# Mutating a nanobody against a DUF982 protein

The starting design was a 123-residue nanobody that could not be placed with confidence on its target, a DUF982 domain-containing protein from Brucellaceae. All structures and binding outcomes described here were computed, and none was measured.

Target sequence: MNRYWDKPIMVVGDDGYLTTIRCAQEAAAFILDHWPDEMDDTLLRPLEKLIDVIDDGRCPEDARKEFLVAIHQFSRLHS

Starting nanobody: EVQLVESGGGLVQPGRSLTLSCAASGFTDNPSVMGWYRQAPGKQRELVAAILSSVTAYADSVKGRFTISRDNAKNSIYLQMNSLRPEDTALYYCAKFEIIRDPGGRYTASDYWGQGTQVTVSS

Residues are numbered sequentially along each chain, not by an antibody convention. CDR1, CDR2 and CDR3 are the nanobody's binding loops. Each variant was made from the best design so far, called the current lead, and compared with it.

## 1. Alanine 109 to histidine

Once histidine replaced alanine 109 in CDR3, predicted affinity was far higher. The nanobody now took up a defined position, with His109 lying against target Met39 and Leu44 and hydrogen bonding to target Asp41. Histidine offers both a flat ring and polar nitrogens, which probably suited this greasy patch with an acidic edge. The variant became the current lead, and His109 was carried forward.

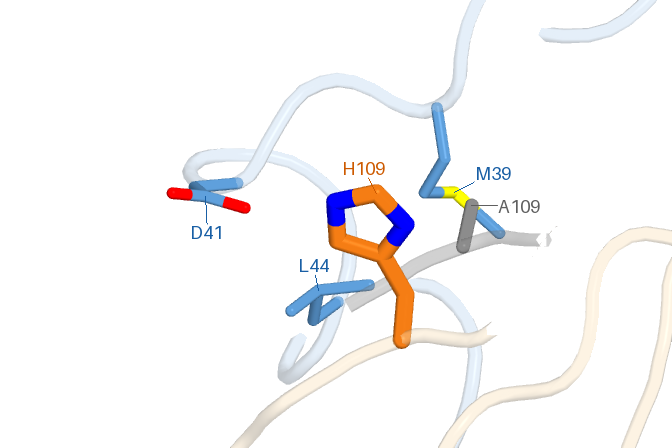
Alanine 109 (gray) to histidine (orange), with target Met39, Asp41 and Leu44 in blue. Dashes in these pictures mark polar contacts in a single prediction; the description keeps to bonds found in a majority of the models.

## 2. Isoleucine 100 to arginine

Predicted binding by the isoleucine 100 to arginine variant trailed that of the current lead. Neither side chain at this CDR3 position made lasting contact with the target. The neighboring binder Arg101, however, now lay near target Arg45, so repulsion between positive charges may have contributed indirectly.

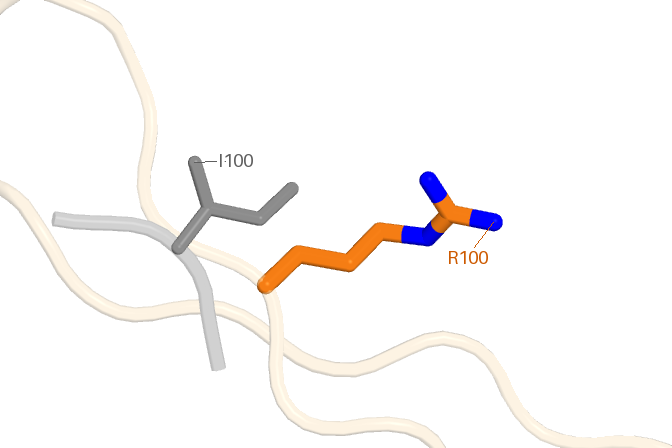
Isoleucine 100 to arginine, with no target residue near enough to draw.

## 3. Serine 53 to isoleucine

Carrying serine 53 to isoleucine in CDR2, the binder was predicted to bind less well than the current lead. Serine had hydrogen bonded to target Asp55, whereas isoleucine rested against target Ile51, Ile54 and Asp55. Elsewhere, binder Phe97 reached target Met39, and binder Arg101 approached the like-charged target Arg45. The added packing apparently did not repay the lost hydrogen bond.

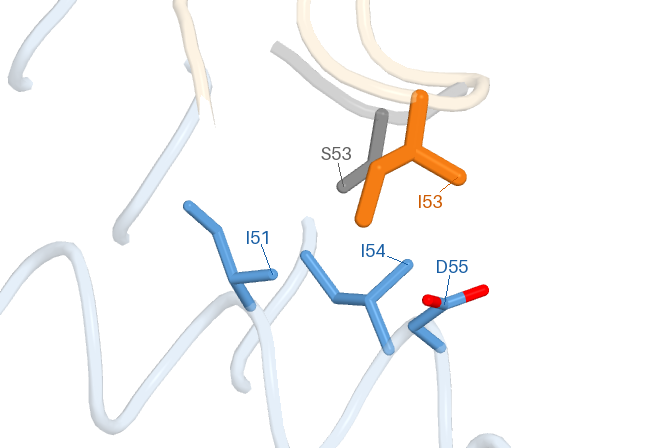
Serine 53 to isoleucine, beside target Ile51, Ile54 and Asp55.

## 4. Isoleucine 99 to tyrosine

With isoleucine 99 mutated to tyrosine, computed affinity was far lower. This CDR3 isoleucine had nestled against target Leu44 and Leu47, and the variant had no reliable placement. A long, rigid ring with a polar tip may have fitted poorly against those leucines.

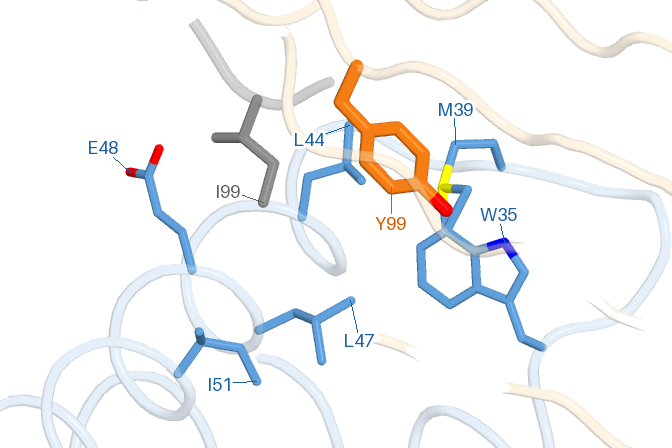
Isoleucine 99 to tyrosine, among target residues including Met39, Leu44 and Leu47.

## 5. Phenylalanine 97 to glutamine

Modelled binding by the phenylalanine 97 to glutamine variant fell far behind that of the current lead. Phe97, in CDR3, had leaned on target Trp35. With glutamine, the arrangement of the complex became uncertain, plausibly because a flexible polar amide is a poor partner for tryptophan's broad ring.

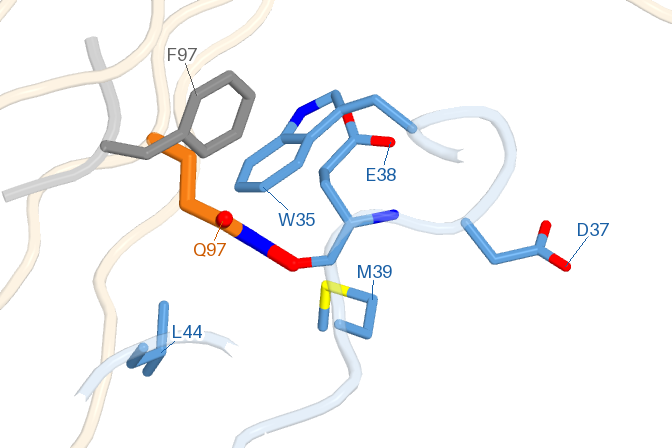
Phenylalanine 97 to glutamine, near target Trp35, Asp37, Glu38, Met39 and Leu44.

## 6. Threonine 108 to methionine

Bearing threonine 108 to methionine, the binder was greatly impaired in predicted binding. At this CDR3 position, old and new side chains alike only grazed target Leu44. The contacts did not explain so large a loss.

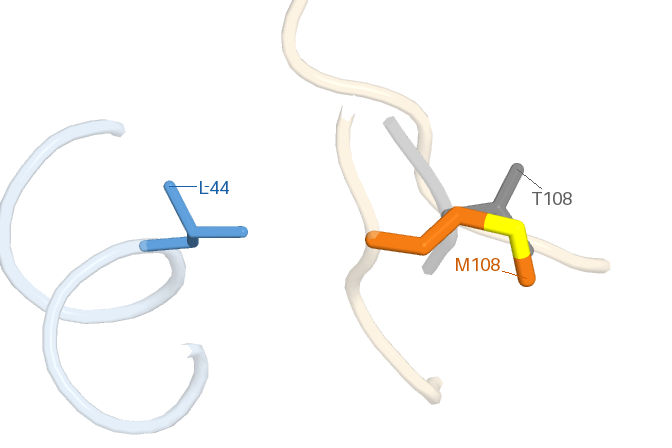
Threonine 108 to methionine near target Leu44, with the old binder laid onto the new pose.

## 7. Histidine 109 to phenylalanine

Once phenylalanine replaced histidine 109, expected affinity was much lower. The new ring still touched target Leu44, but the contact with target Met39 and the hydrogen bond to target Asp41 were gone. Binder Tyr37 gained contact with target Pro36. A ring alone thus seemed insufficient at position 109, suggesting that histidine's polar nitrogens mattered.

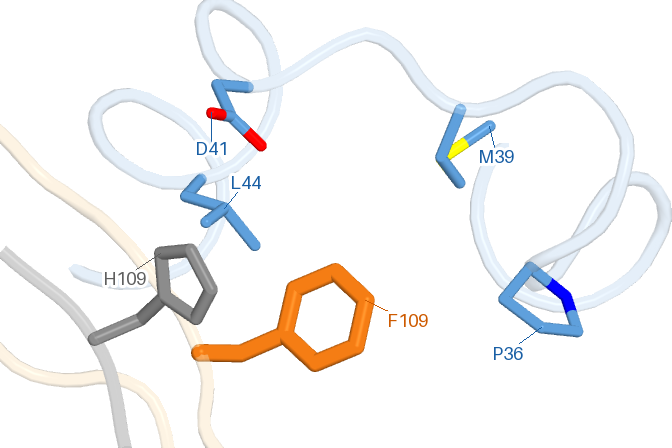
Histidine 109 to phenylalanine, with target Pro36, Met39, Asp41 and Leu44.

## 8. Serine 53 to glutamate

Computed binding by the serine 53 to glutamate variant lagged far behind that of the current lead. No dependable binding position emerged. The mutation exchanged a hydroxyl bonded to target Asp55 for a longer, negatively charged group, which that aspartate would probably repel.

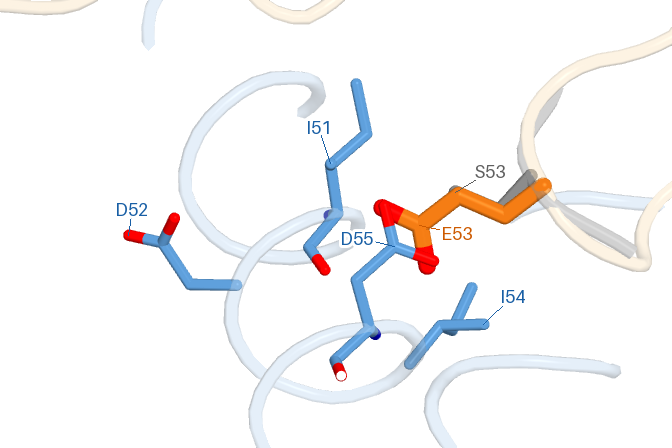
Serine 53 to glutamate near target Ile51, Asp52, Ile54 and Asp55, with the variant laid onto the earlier pose.

## 9. Leucine 52 to proline

With leucine 52 mutated to proline in CDR2, the binder was predicted to bind far more weakly. Leucine had bridged target Leu32 and Ile51, while the variant could not be confidently positioned. Proline has less reach and restricts the backbone, so it may have both removed packing and distorted the loop.

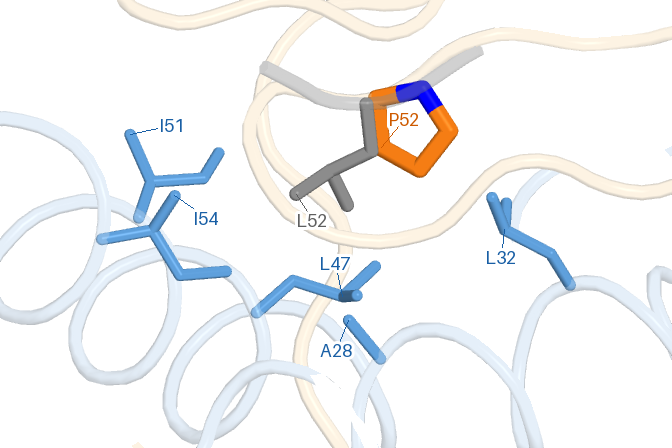
Leucine 52 to proline near target Leu32, Leu47 and Ile51, with the variant superimposed on the earlier pose.

## 10. Serine 53 to leucine

After serine 53 was mutated to leucine, predicted affinity was lower. Like isoleucine, leucine met target Ile51, Ile54 and Asp55 but gave up the hydrogen bond. Binder Leu52 also gained contact with target Leu47. Taken together, the mutations at position 53 suggested that a small hydrogen bond donor was worth more here than hydrophobic bulk.

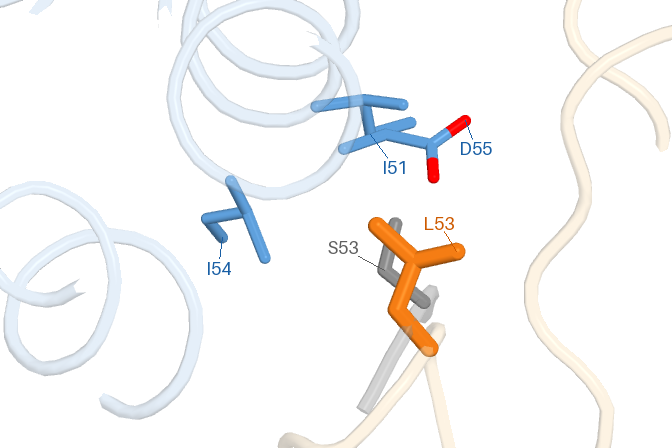
Serine 53 to leucine, beside target Ile51, Ile54 and Asp55.

## 11. Valine 55 to tyrosine

Modelled binding by the valine 55 to tyrosine variant fell far short of the current lead's. This CDR2 valine had sat on a helical face formed by target Gln25, Ala28, Ala29 and Leu32. The variant had no well-defined placement. Alanines allow a close approach, which probably left too little room for tyrosine.

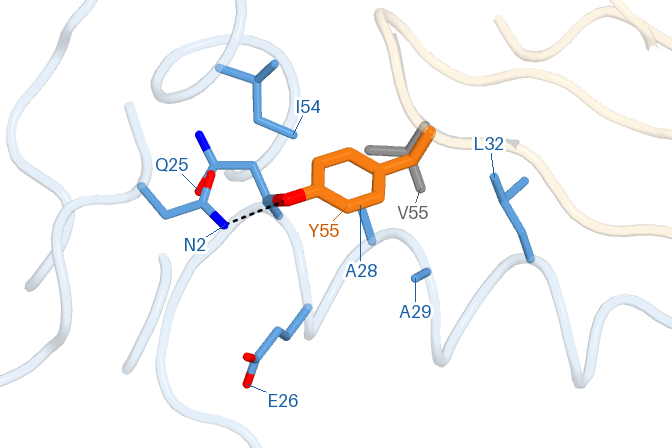
Valine 55 to tyrosine, among target residues including Gln25, Ala28, Ala29 and Leu32.

## 12. Isoleucine 99 to arginine

Carrying isoleucine 99 to arginine, the binder was impaired in predicted binding. Arginine kept contact with target Leu44, lost target Leu47 and formed salt bridges with target Asp41 and Glu48, but also pressed against the positive target Arg45.

The nanobody shifted. Among other changes, binder Leu52 traded target Leu32 for target Leu47, and binder Val33 left target Trp35. As with tyrosine, the result suggested a preference for a compact hydrophobic side chain, which salt bridges did not outweigh.

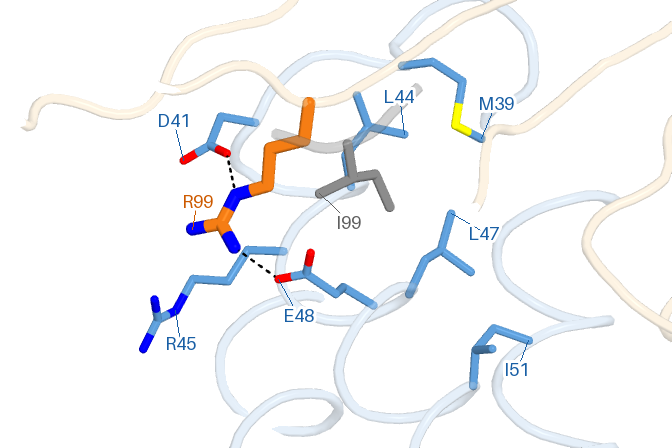
Isoleucine 99 to arginine, among target residues including Asp41, Leu44, Arg45, Leu47 and Glu48.

## 13. Alanine 57 to leucine

Once leucine replaced alanine 57 in CDR2, computed affinity was far lower. Alanine had fitted against target Leu32 and Asp33, whereas leucine met target Gln25, Ala28 and Ala29 in a shifted complex. Binder Tyr37 and Leu47 made new hydrogen bonds, but binder Val55 lost both target alanines and binder Val33 lost target Trp35. The larger side chain appeared to displace its neighbors.

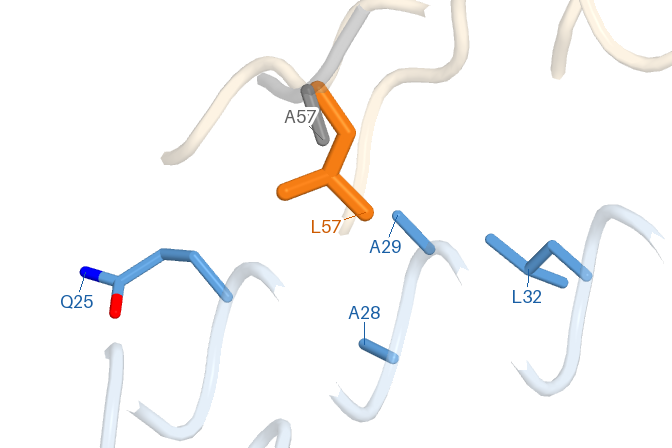
Alanine 57 to leucine near target Gln25, Ala28, Ala29 and Leu32, with the old binder laid onto the new pose.

## 14. Phenylalanine 97 to isoleucine

Predicted binding by the phenylalanine 97 to isoleucine variant was weaker than that of the current lead. Both side chains touched target Trp35, so the contacts alone did not explain the loss. It was milder than with glutamine, suggesting that hydrophobic character helped and an aromatic ring helped more.

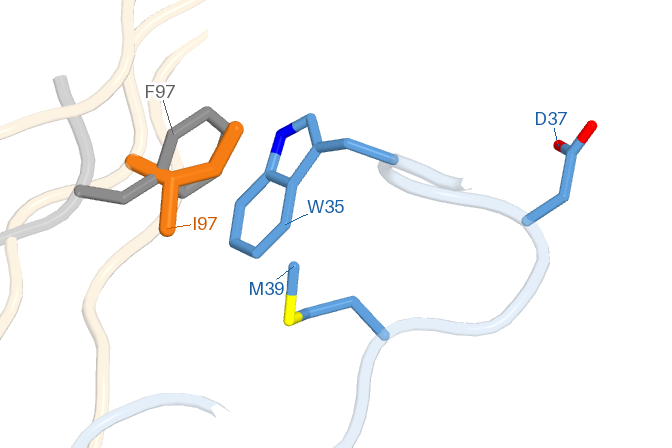
Phenylalanine 97 to isoleucine, with target Trp35, Asp37 and Met39.

## 15. Valine 33 to threonine

Bearing valine 33 to threonine in CDR1, the binder was severely impaired in modelled binding. Valine had lain against target Trp35, and the variant could not be placed reliably. Threonine has nearly the same shape, with a hydroxyl in place of a methyl, so polarity was a likelier cause than size.

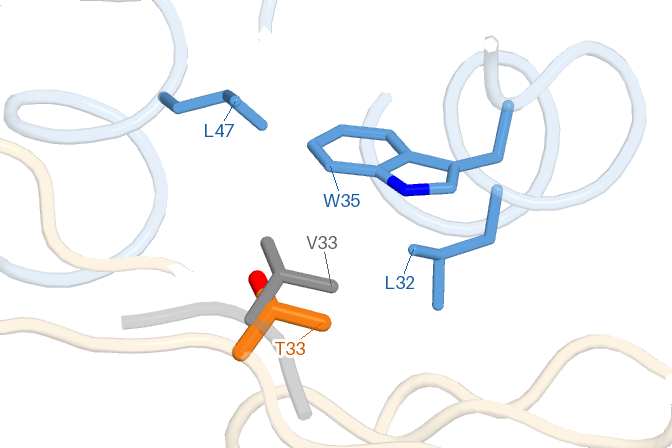
Valine 33 to threonine near target Leu32, Trp35 and Leu47, with the variant laid onto the earlier pose.

## 16. Arginine 101 to tyrosine

With arginine 101 mutated to tyrosine, expected affinity was far lower. This CDR3 arginine had formed a salt bridge with target Glu48, despite lying near the positive target Lys49. Neutral tyrosine left the binding position uncertain, suggesting that the attraction had outweighed the repulsion.

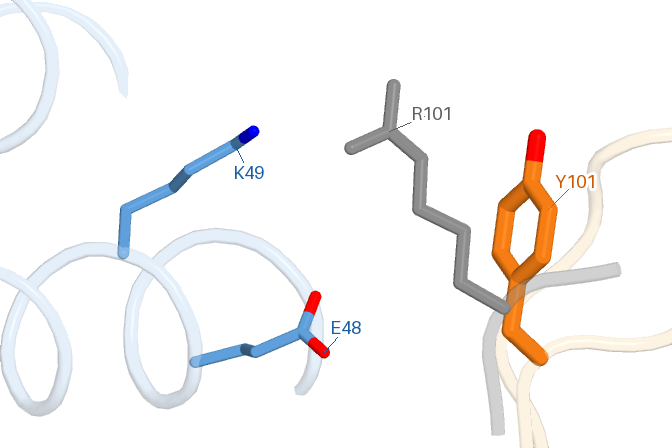
Arginine 101 to tyrosine, beside target Glu48 and Lys49.

## 17. Methionine 34 to glutamate

Predicted binding by the methionine 34 to glutamate variant surpassed that of the current lead. Neither residue at this CDR1 position held a steady contact with the target, but binder Phe97 gained packing against target Glu38 and Met39. The benefit was presumably indirect, and the contacts did not reveal how it arose. This variant became the current lead, carrying Glu34 forward with His109.

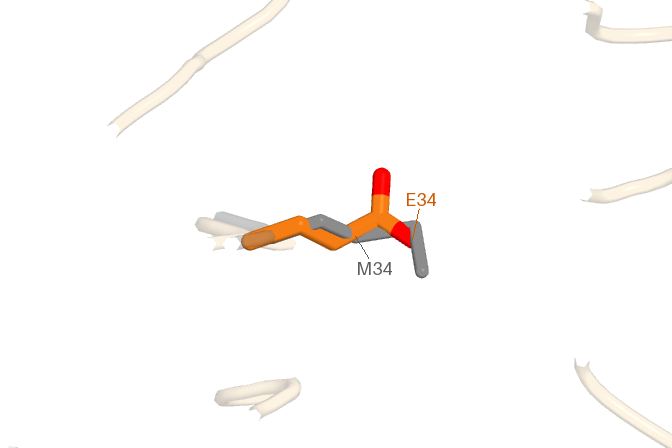
Methionine 34 to glutamate, with no target residue near enough to draw.

## 18. Alanine 57 to valine

Carrying alanine 57 to valine, the binder was predicted to bind far less well than the current lead. Valine kept target Leu32 but exchanged target Asp33 for Ala29. Binder Val33 and Tyr37 lost their contacts with target Trp35, binder Pro31 left target Ile51, and binder Arg101 neared target Arg45. As with leucine, extra bulk here seemed to disturb the wider interface.

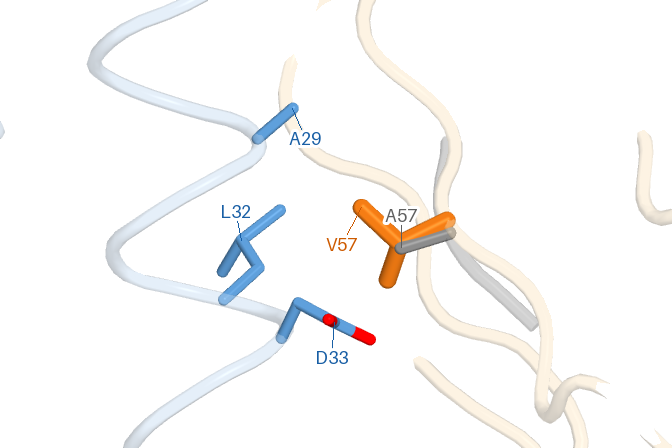
Alanine 57 to valine, with target Ala29, Leu32 and Asp33.

## The resulting design

The best design overall was variant 17, combining alanine 109 to histidine with methionine 34 to glutamate. Its predicted binding was far better than that of the starting design, and its interface was modelled with moderate confidence.

Final nanobody: EVQLVESGGGLVQPGRSLTLSCAASGFTDNPSVEGWYRQAPGKQRELVAAILSSVTAYADSVKGRFTISRDNAKNSIYLQMNSLRPEDTALYYCAKFEIIRDPGGRYTHSDYWGQGTQVTVSS

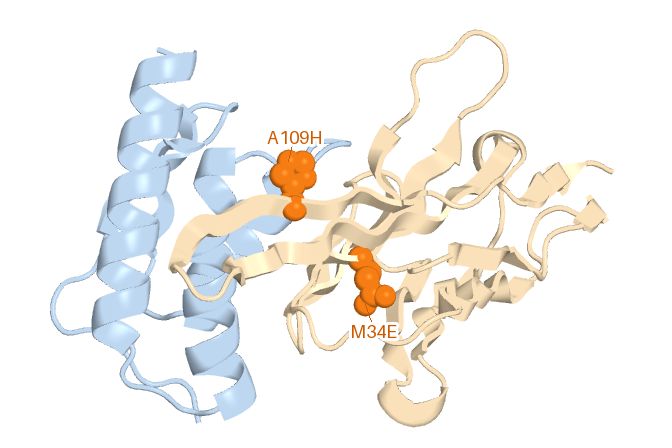
The whole final complex, with the target pale blue, the binder pale orange and the side chains that differ from the start as orange spheres.

## What this target wants from a binder

The predictions favored a closely fitted hydrophobic center over target Leu32, Trp35, Met39, Leu44, Leu47 and Ile51. On the binder, that meant an aromatic ring at 97, aliphatic side chains at 33, 52 and 99, a compact valine at 55 and a small alanine at 57.

Around this center, they favored matched polar partners: binder His109 for target Asp41, binder Ser53 for target Asp55, and binder Arg101 for target Glu48. Binder Tyr37, in the framework, also hydrogen bonded to target Trp35 and the Pro36 backbone, and binder Tyr107 to target Glu48, although neither tyrosine was varied. Binder Glu34 was favored without steady target contact, but this position usually faces a nanobody's core, so its effect on folding would need checking.

The predictions disfavored added bulk at binder positions 55, 57 and 99, polar replacements at 33 and 97, proline at 52, and loss of the polar pairings at 53, 101 and 109. Arginine at 100 and methionine at 108 also fared poorly despite little direct contact. New contacts generally did not compensate for disturbing those already in place.